Interviewer: The target is mitochondrial Rho GTPase from Smittium: MPPSDPPKIEPSSPIPEITDSIDELDITGYATLVTDDFDITEALEAALNEIFSRYDKDNDGFLNDSELDNFATFTNGQPFTPEEKADISENLDCSETTGHLSLSGFIQMYALQTCAGDEQETWKDLLKHGYNSNLLLSQK

The starting minibinder is: MLRRLRRLPPGDEEYVLKLLIMARREGRKNGMSNEEFADEAEREGRASPRLRRYFEEAAERMDRLIEYFRRR

A model of the two together, with the target as the first chain:
């Protein structure tokens, strides 16, 4: 199981430029997330829907406070602060009675990030949830 | 299309969101503030002055929301 020699894994051309870019994910060649009309692709929407459903335990179309905390902790290492949750509730689609984030609001969050040029951040979350660079679920 | 910030009227909402996207993708690359980008877009006939206040308010909110998600 353990190959005792990792050097064979080393890509022969390892001179990935140590550019002034930080250690960000290189998404060259990855599936397209944004259409020419600056909307998210159907494939991205489907993936986000599936991810949302992992956290929406009672399948009511909303993430309660605990479910949102689970999502944020998994993707960002910590839950959103109360101030961030208030801003989310005010600006994204949420239940008017509970303030819980809806599926539409969850998709709004990623659509805003992705269409505004932060596709790398969206890809980090997709990969962490088991999607591969073709936007297919590989973590079975 | 984006299910965007709730404060925008529906038909104008889509227009403002597209302008926000362009401001962030193009304006920030050129060192332009959202206001500077909007000024130029209005001069070029790509943006309506009628929607300027909505654009500025939405841009501020979008910039904050994106910052929350970039803390990974």
């Amino acid at each position: 199981m353990p190959p005792s020699d990792p050097p064979k894994i080393e890509p022969s051309s390892p001179i990935p430029e140590i550019t002034d870019s930080i250690d960000e994910l290189d998404i060259t060649g990855y599936a397209t997330l944004v259409t020419d009309d600056f909307d998210i692709t159907e494939a991205l929407e489907a993936a986000l829907n599936e991810i949302f459903s992992r956290y929406d335990k009672d399948n009511d179309g909303f993430l309660n406070d605990s479910e949102l905390d689970n999502f944020a902790t998994f993707t960002n290492g910590q839950p959103f602060t109360p101030e961030e949750k208030a801003d989310i509730s005010e600006n994204l689609d949420c239940s008017e009675t509970t303030g819980h984030l809806s599926l539409s609001g969850f998709i709004q969050m990623y659509a805003l990030q992705t269409c505004a040029g932060d596709e790398q951040e969206t890809w980090k979350d997709l990969l962490k949830h088991g999607y591969n660079s073709n936007l297919l679920l590989s973590q079975k | 299309m984006l299910r965007r910030l709730r404060r925008l009227p529906p038909g104008d909402e889509e227009y403002v969101l597209k302008l926000l996207i362009m401001a962030r993708r193009e304006g920030r690359k050129n060192g332009m503030s959202n206001e500077e980008f909007a000024d130029e877009a209005e001069r070029e006939g790509r943006a309506s002055p009628r929607l300027r206040r909505y654009f500025e308010e939405a841009a501020e909110r979008m910039d904050r929301l994106i910052e929350y998600f970039r803390r990974r």

Designer: Every structure and effect here is a computed prediction, not a measurement.

Interviewer: What comes of the first trial, with binder swaps p.Ile21Tyr and p.Met22Gln?

Designer: The pair is predicted to bind better and is kept. In helix 1, Ile21 lies against target Phe38 and Cys115, while the larger tyrosine covers Leu112, Cys115 and Ala116, plausibly suiting that nonpolar patch. Binder Gln22, unlike the methionine, touches target Phe38, and binder Lys18 gains contacts too, so neither swap earns sole credit.

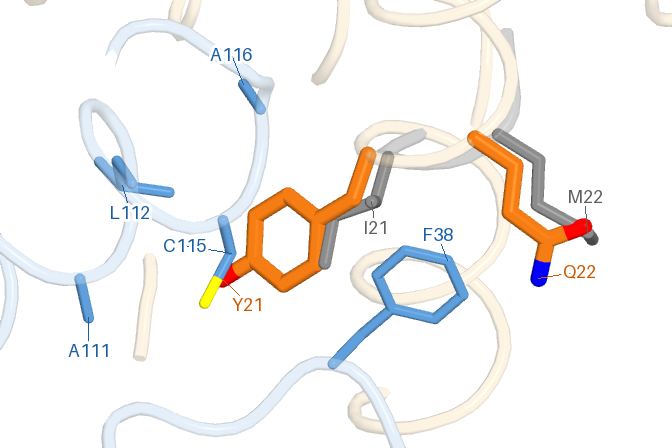
Swaps p.Ile21Tyr and p.Met22Gln near target Phe38, Leu112 and Cys115, with old side chains gray, new ones orange and target residues blue. Throughout, dashed lines are the polar contacts of just the one model drawn; the discussion ignores those that don't recur across predictions.

Interviewer: What about p.Ile66Leu and p.Arg71Ile, in helix 3?

Designer: Predicted binding is essentially unchanged, so the best design so far stays. Binder Leu66 keeps target Gln113 and adds Leu112, while position 71 only grazes the target either way. Some helix 1 packing is lost, perhaps offsetting the gain.

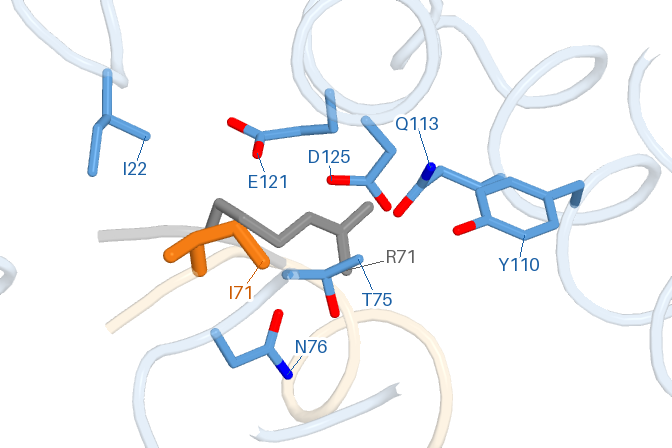
Swap p.Arg71Ile near target Thr75, Asn76 and Glu121.

Interviewer: And p.Met1Phe with p.Phe69Val?

Designer: The calculation strongly disfavors them, giving no reliable placement. Beforehand, the backbone of binder Met1 hydrogen-bonds to target Gln108, and binder Phe69 rests on target Phe80, Ile88 and Met109. Valine may be too short for that hydrophobic surface.

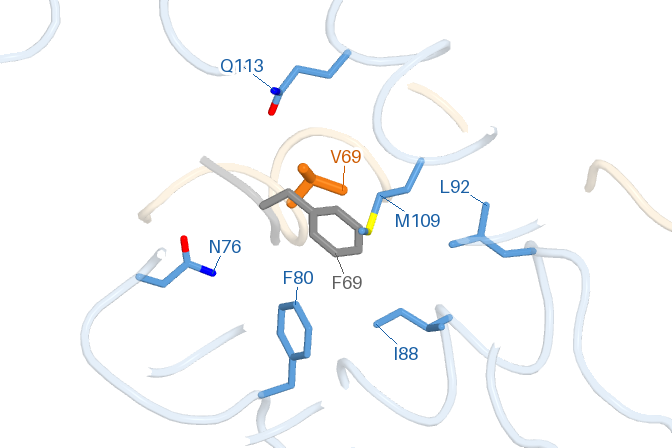
Swap p.Phe69Val beside target Phe80, Ile88 and Met109.

Interviewer: How do the loop swaps p.Leu2Val and p.Ser33Glu fare?

Designer: Predicted binding is greatly reduced, and the binder's position becomes uncertain. Its original Leu2 touches target Asn91, and its Ser33 has no lasting partner, so the contacts hardly explain such a loss.

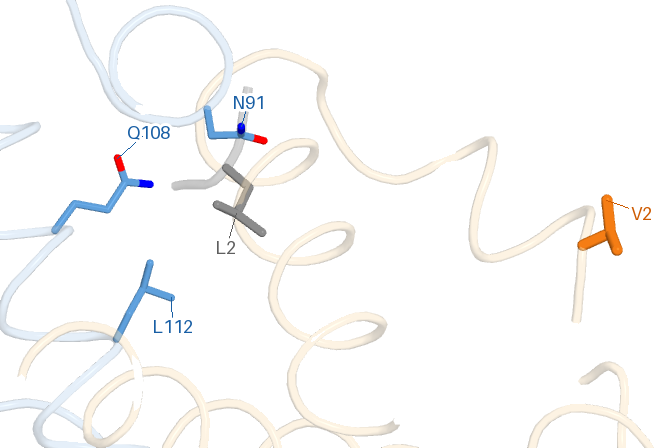
Swap p.Leu2Val, overlaid on the earlier pose, near target Asn91, Gln108 and Leu112.

Interviewer: What follows from p.Arg24Thr and p.Arg71Gln?

Designer: They are predicted to impair binding severely, leaving no dependable arrangement. Binder Arg24 touches target Ala116 and forms a salt bridge with Asp118, which neutral threonine cannot do. That may matter more than the marginal contacts at binder position 71.

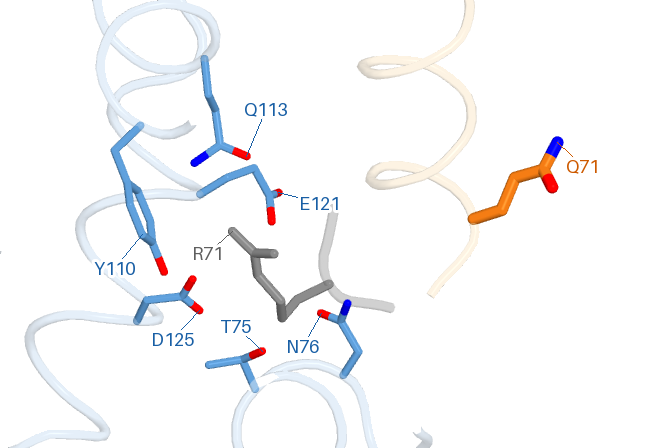
Swap p.Arg71Gln, overlaid on the earlier pose, near target Thr75, Asn76 and Glu121.

Interviewer: And p.Arg64Tyr with p.Phe69His?

Designer: This variant is predicted to bind far worse and cannot be placed confidently. Tyrosine cannot replace binder Arg64's salt bridge to target Asp87, and histidine is more polar than the phenylalanine facing target Phe80. Either could be responsible.

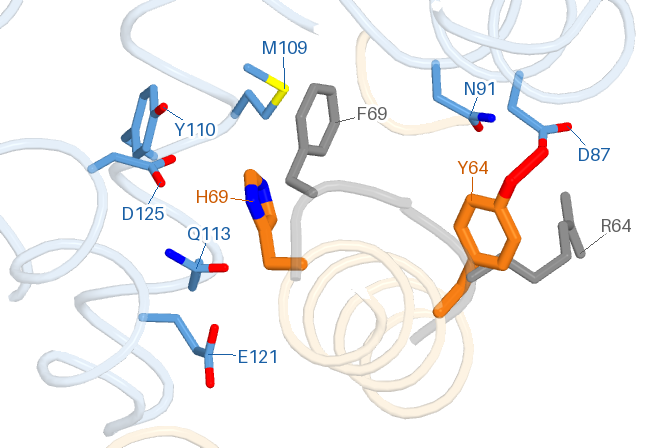
Swaps p.Arg64Tyr and p.Phe69His with target Asp87, Asn91 and Met109.

Interviewer: What do p.Arg4Lys and p.Tyr21Leu do?

Designer: They are predicted to destabilize the complex greatly, with no clear pose. Lysine keeps the charge but may miss binder Arg4's salt bridge to target Glu90. Leucine may cover target Leu112, Cys115 and Ala116 less well than tyrosine's ring.

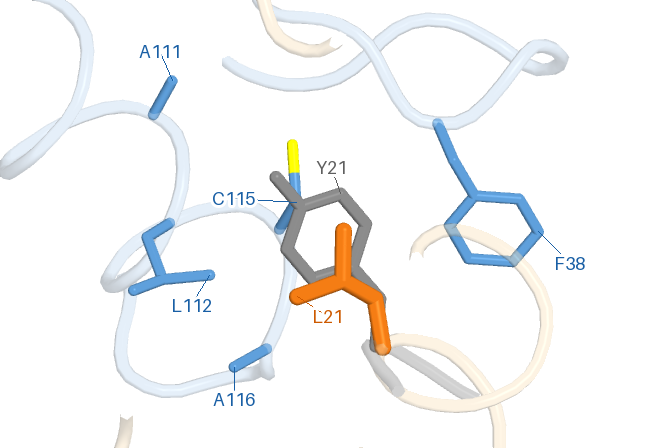
Swap p.Tyr21Leu against target Phe38, Leu112 and Cys115.

Interviewer: How about p.Lys18Arg and p.Arg28Ala, in helix 1?

Designer: Predicted binding is reduced. Binder Arg18 still touches target Asp37 but loses lysine's hydrogen bond there, its packing with Phe38 and its salt bridge to Asp39. Binder Ala28 gives up bonds to target Gly117 and Asp118. New contacts elsewhere apparently fail to compensate.

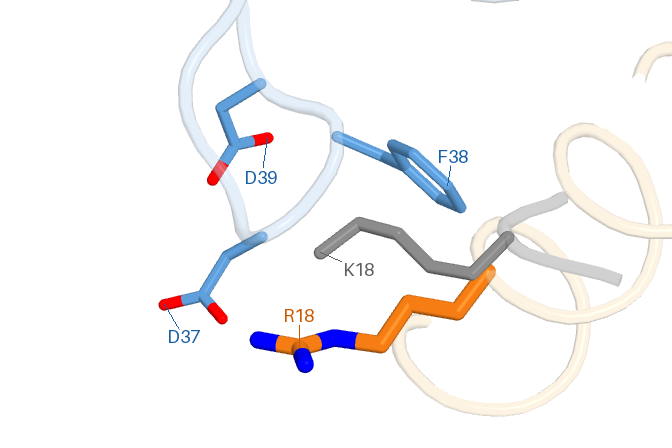
Swap p.Lys18Arg beside target Asp37, Phe38 and Asp39.

Interviewer: What happens with p.Ile66Phe and p.Phe69Arg?

Designer: Predicted binding is greatly improved, making this the best design so far. Where binder Ile66 touches only target Gln113, phenylalanine also reaches Met109 and Leu112. Binder position 69 trades hydrophobic packing for a hydrogen bond to target Gln113 and a salt bridge to Asp125. The new ring may take over the nonpolar role while arginine complements an acidic edge, though neither swap is tested alone.

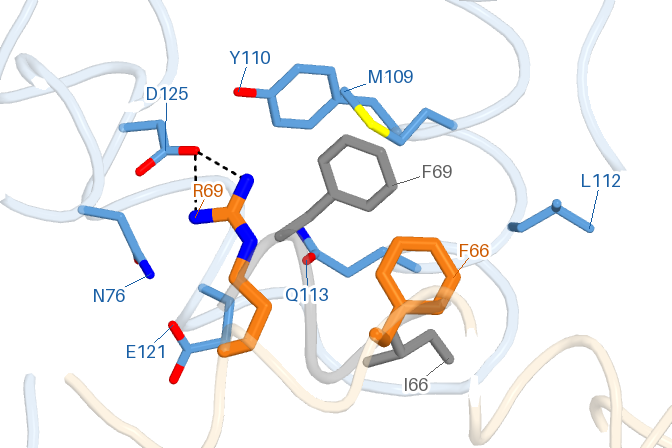
Swaps p.Ile66Phe and p.Phe69Arg, with the old binder overlaid on the new pose, near target Met109, Gln113 and Asp125.

Interviewer: From there, what about p.Tyr68Phe and p.Arg69Gly?

Designer: The pair is strongly disfavored by the calculation. Binder Phe68 retains target Phe80 and Glu84 but loses Asn76. Glycine forfeits the bonds to target Gln113 and Asp125, and its flexibility may also loosen helix 3.

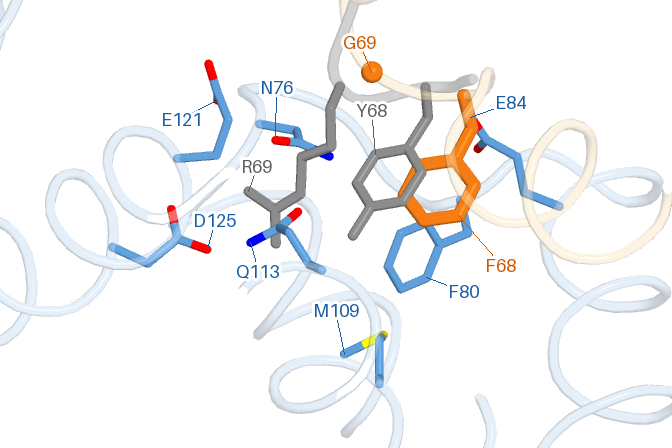
Swaps p.Tyr68Phe and p.Arg69Gly near target Asn76, Phe80 and Asp125.

Interviewer: And p.Arg3Gly with p.Arg64Tyr?

Designer: Predicted binding falls sharply, and no trustworthy pose emerges. Binder Arg3, in a loop, lies along target Glu90, Asn91 and Leu92, while binder Arg64 pairs with target Asp87. Removing both positive charges beside this acidic stretch may be the cost.

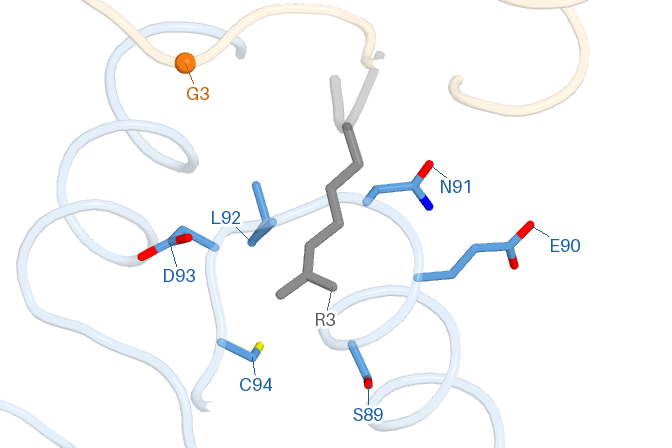
Swap p.Arg3Gly, overlaid on the earlier pose, near target Glu90, Asn91 and Leu92.

Interviewer: What is the result of p.Phe66Lys and p.Arg69His?

Designer: They are predicted to bind far worse, with the placement unresolved. Lysine would bring charge to the nonpolar surface of target Met109 and Leu112. Histidine, shorter and mostly neutral, is unlikely to preserve the salt bridge to target Asp125.

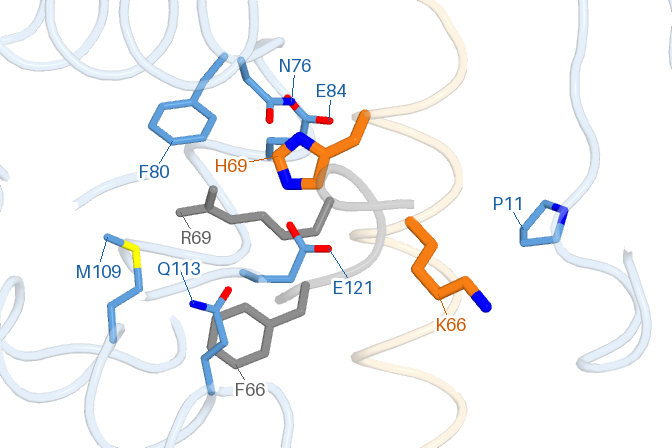
Swaps p.Phe66Lys and p.Arg69His, overlaid on the earlier pose, near target Phe80, Met109 and Gln113.

Interviewer: How do p.Arg3Glu and p.Arg69Phe turn out?

Designer: The calculation heavily disfavors them. Binder Glu3 only brushes target Asn91, perhaps repelled by neighboring Glu90. Binder Phe69 returns to target Phe80 and Met109 without arginine's polar bonds, and binder Phe66 loses that methionine, suggesting the rings compete.

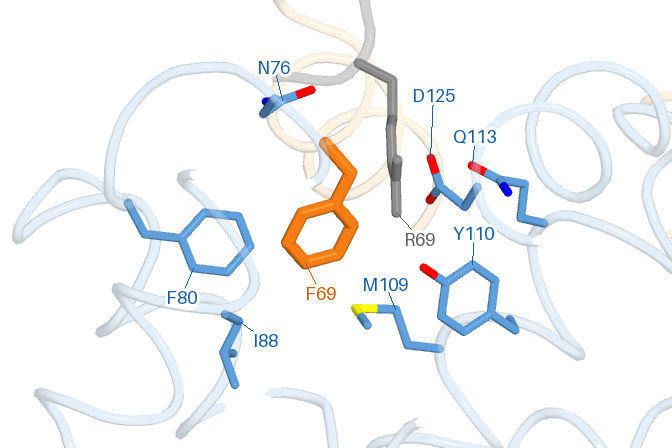
Swap p.Arg69Phe among target Phe80, Met109, Gln113 and Asp125.

Interviewer: And p.Arg3Trp with p.Arg24Leu?

Designer: Together they are predicted to destabilize the complex considerably. The binder shifts, and its Trp3 sits on target Leu112 instead of the stretch around Asn91. Binder Leu24 keeps the contact with target Ala116, which casts suspicion on position 3 without proving it.

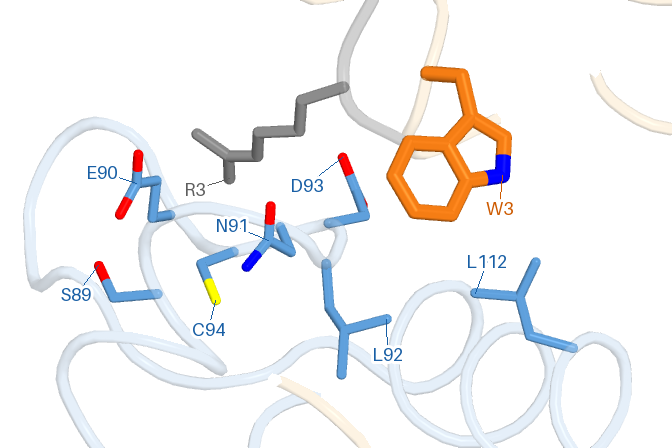
Swap p.Arg3Trp with target Glu90, Asn91 and Leu112.

Interviewer: What about p.Leu65Ala and p.Arg72Leu?

Designer: They are predicted to impair binding greatly, and the pose is uncertain. Alanine lacks the bulk that binder Leu65 sets against target Asp87, Ile88, Asn91 and Leu92. At the binder's end, leucine cannot reproduce Arg72's salt bridges to target Glu121 and Asp125. Both losses may contribute.

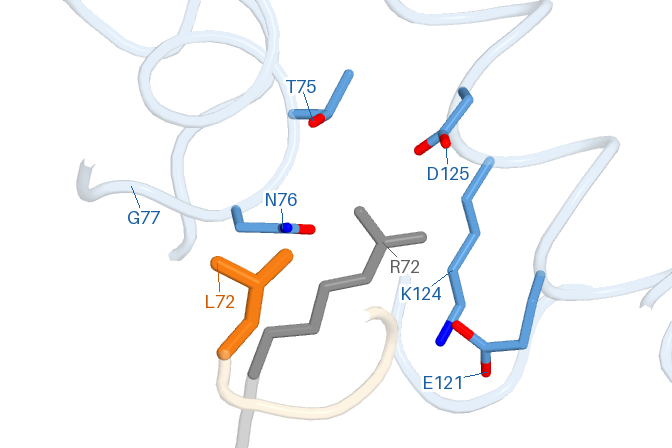
Swap p.Arg72Leu near target Thr75, Glu121 and Asp125.

Interviewer: What do p.Arg3Lys and p.Pro9Ser do?

Designer: They are predicted to improve binding, and both are kept. The contacts do not explain why. Binder Lys3 touches only target Leu92, losing arginine's hydrogen bonds, and binder Arg64 loses its salt bridge to target Asp87. Loop position 9 has no steady partner before or after.

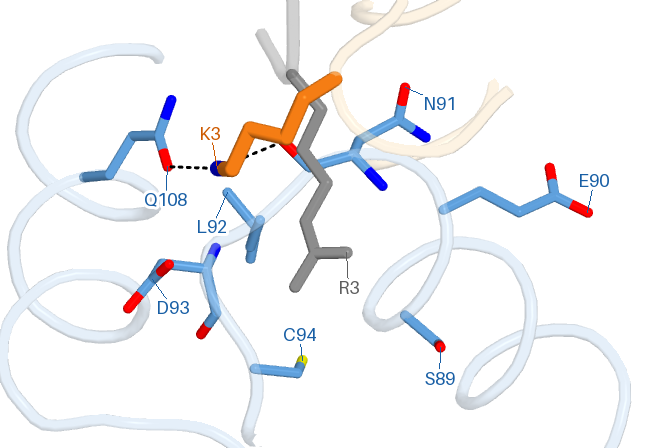
Swap p.Arg3Lys near target Glu90, Asn91 and Leu92.

Interviewer: Which design is best overall?

Designer: That one, which is predicted to bind far better than the start. It carries p.Arg3Lys, p.Pro9Ser, p.Ile21Tyr, p.Met22Gln, p.Ile66Phe and p.Phe69Arg.

Its sequence is: MLKRLRRLSPGDEEYVLKLLYQARREGRKNGMSNEEFADEAEREGRASPRLRRYFEEAAERMDRLFEYRRRR

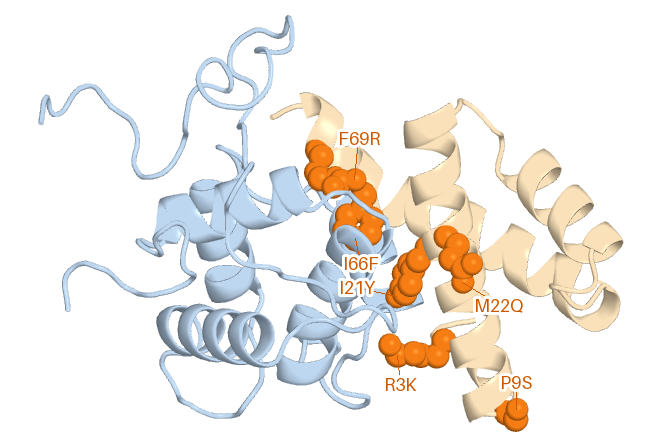
The whole final complex, with the target pale blue, the binder pale orange and side chains that differ from the start as orange spheres.

Interviewer: What does this target want from a binder?

Designer: The predictions favor a hydrophobic center bordered by positive charges, although paired swaps make each position's preference an inference.

In the center, they favor aromatic rings at binder positions 21 and 66, together covering target Phe38, Met109, Leu112 and Cys115. Binder Leu65 adds nonpolar bulk against target Ile88 and Leu92, and binder Tyr68 spans target Asn76, Phe80 and Glu84.

Around this, they favor long basic side chains: binder Lys18, Arg25 and Arg28 meet target Asp39, Glu119 and Asp118, respectively. Binder Arg69 hydrogen-bonds to target Gln113, binder Arg72 pairs with target Glu121 and Asp125, and binder position 3 does best with lysine or arginine.

The calculations argue against shrinking the central side chains, putting charge at binder position 66, or stripping positive charge from the rim.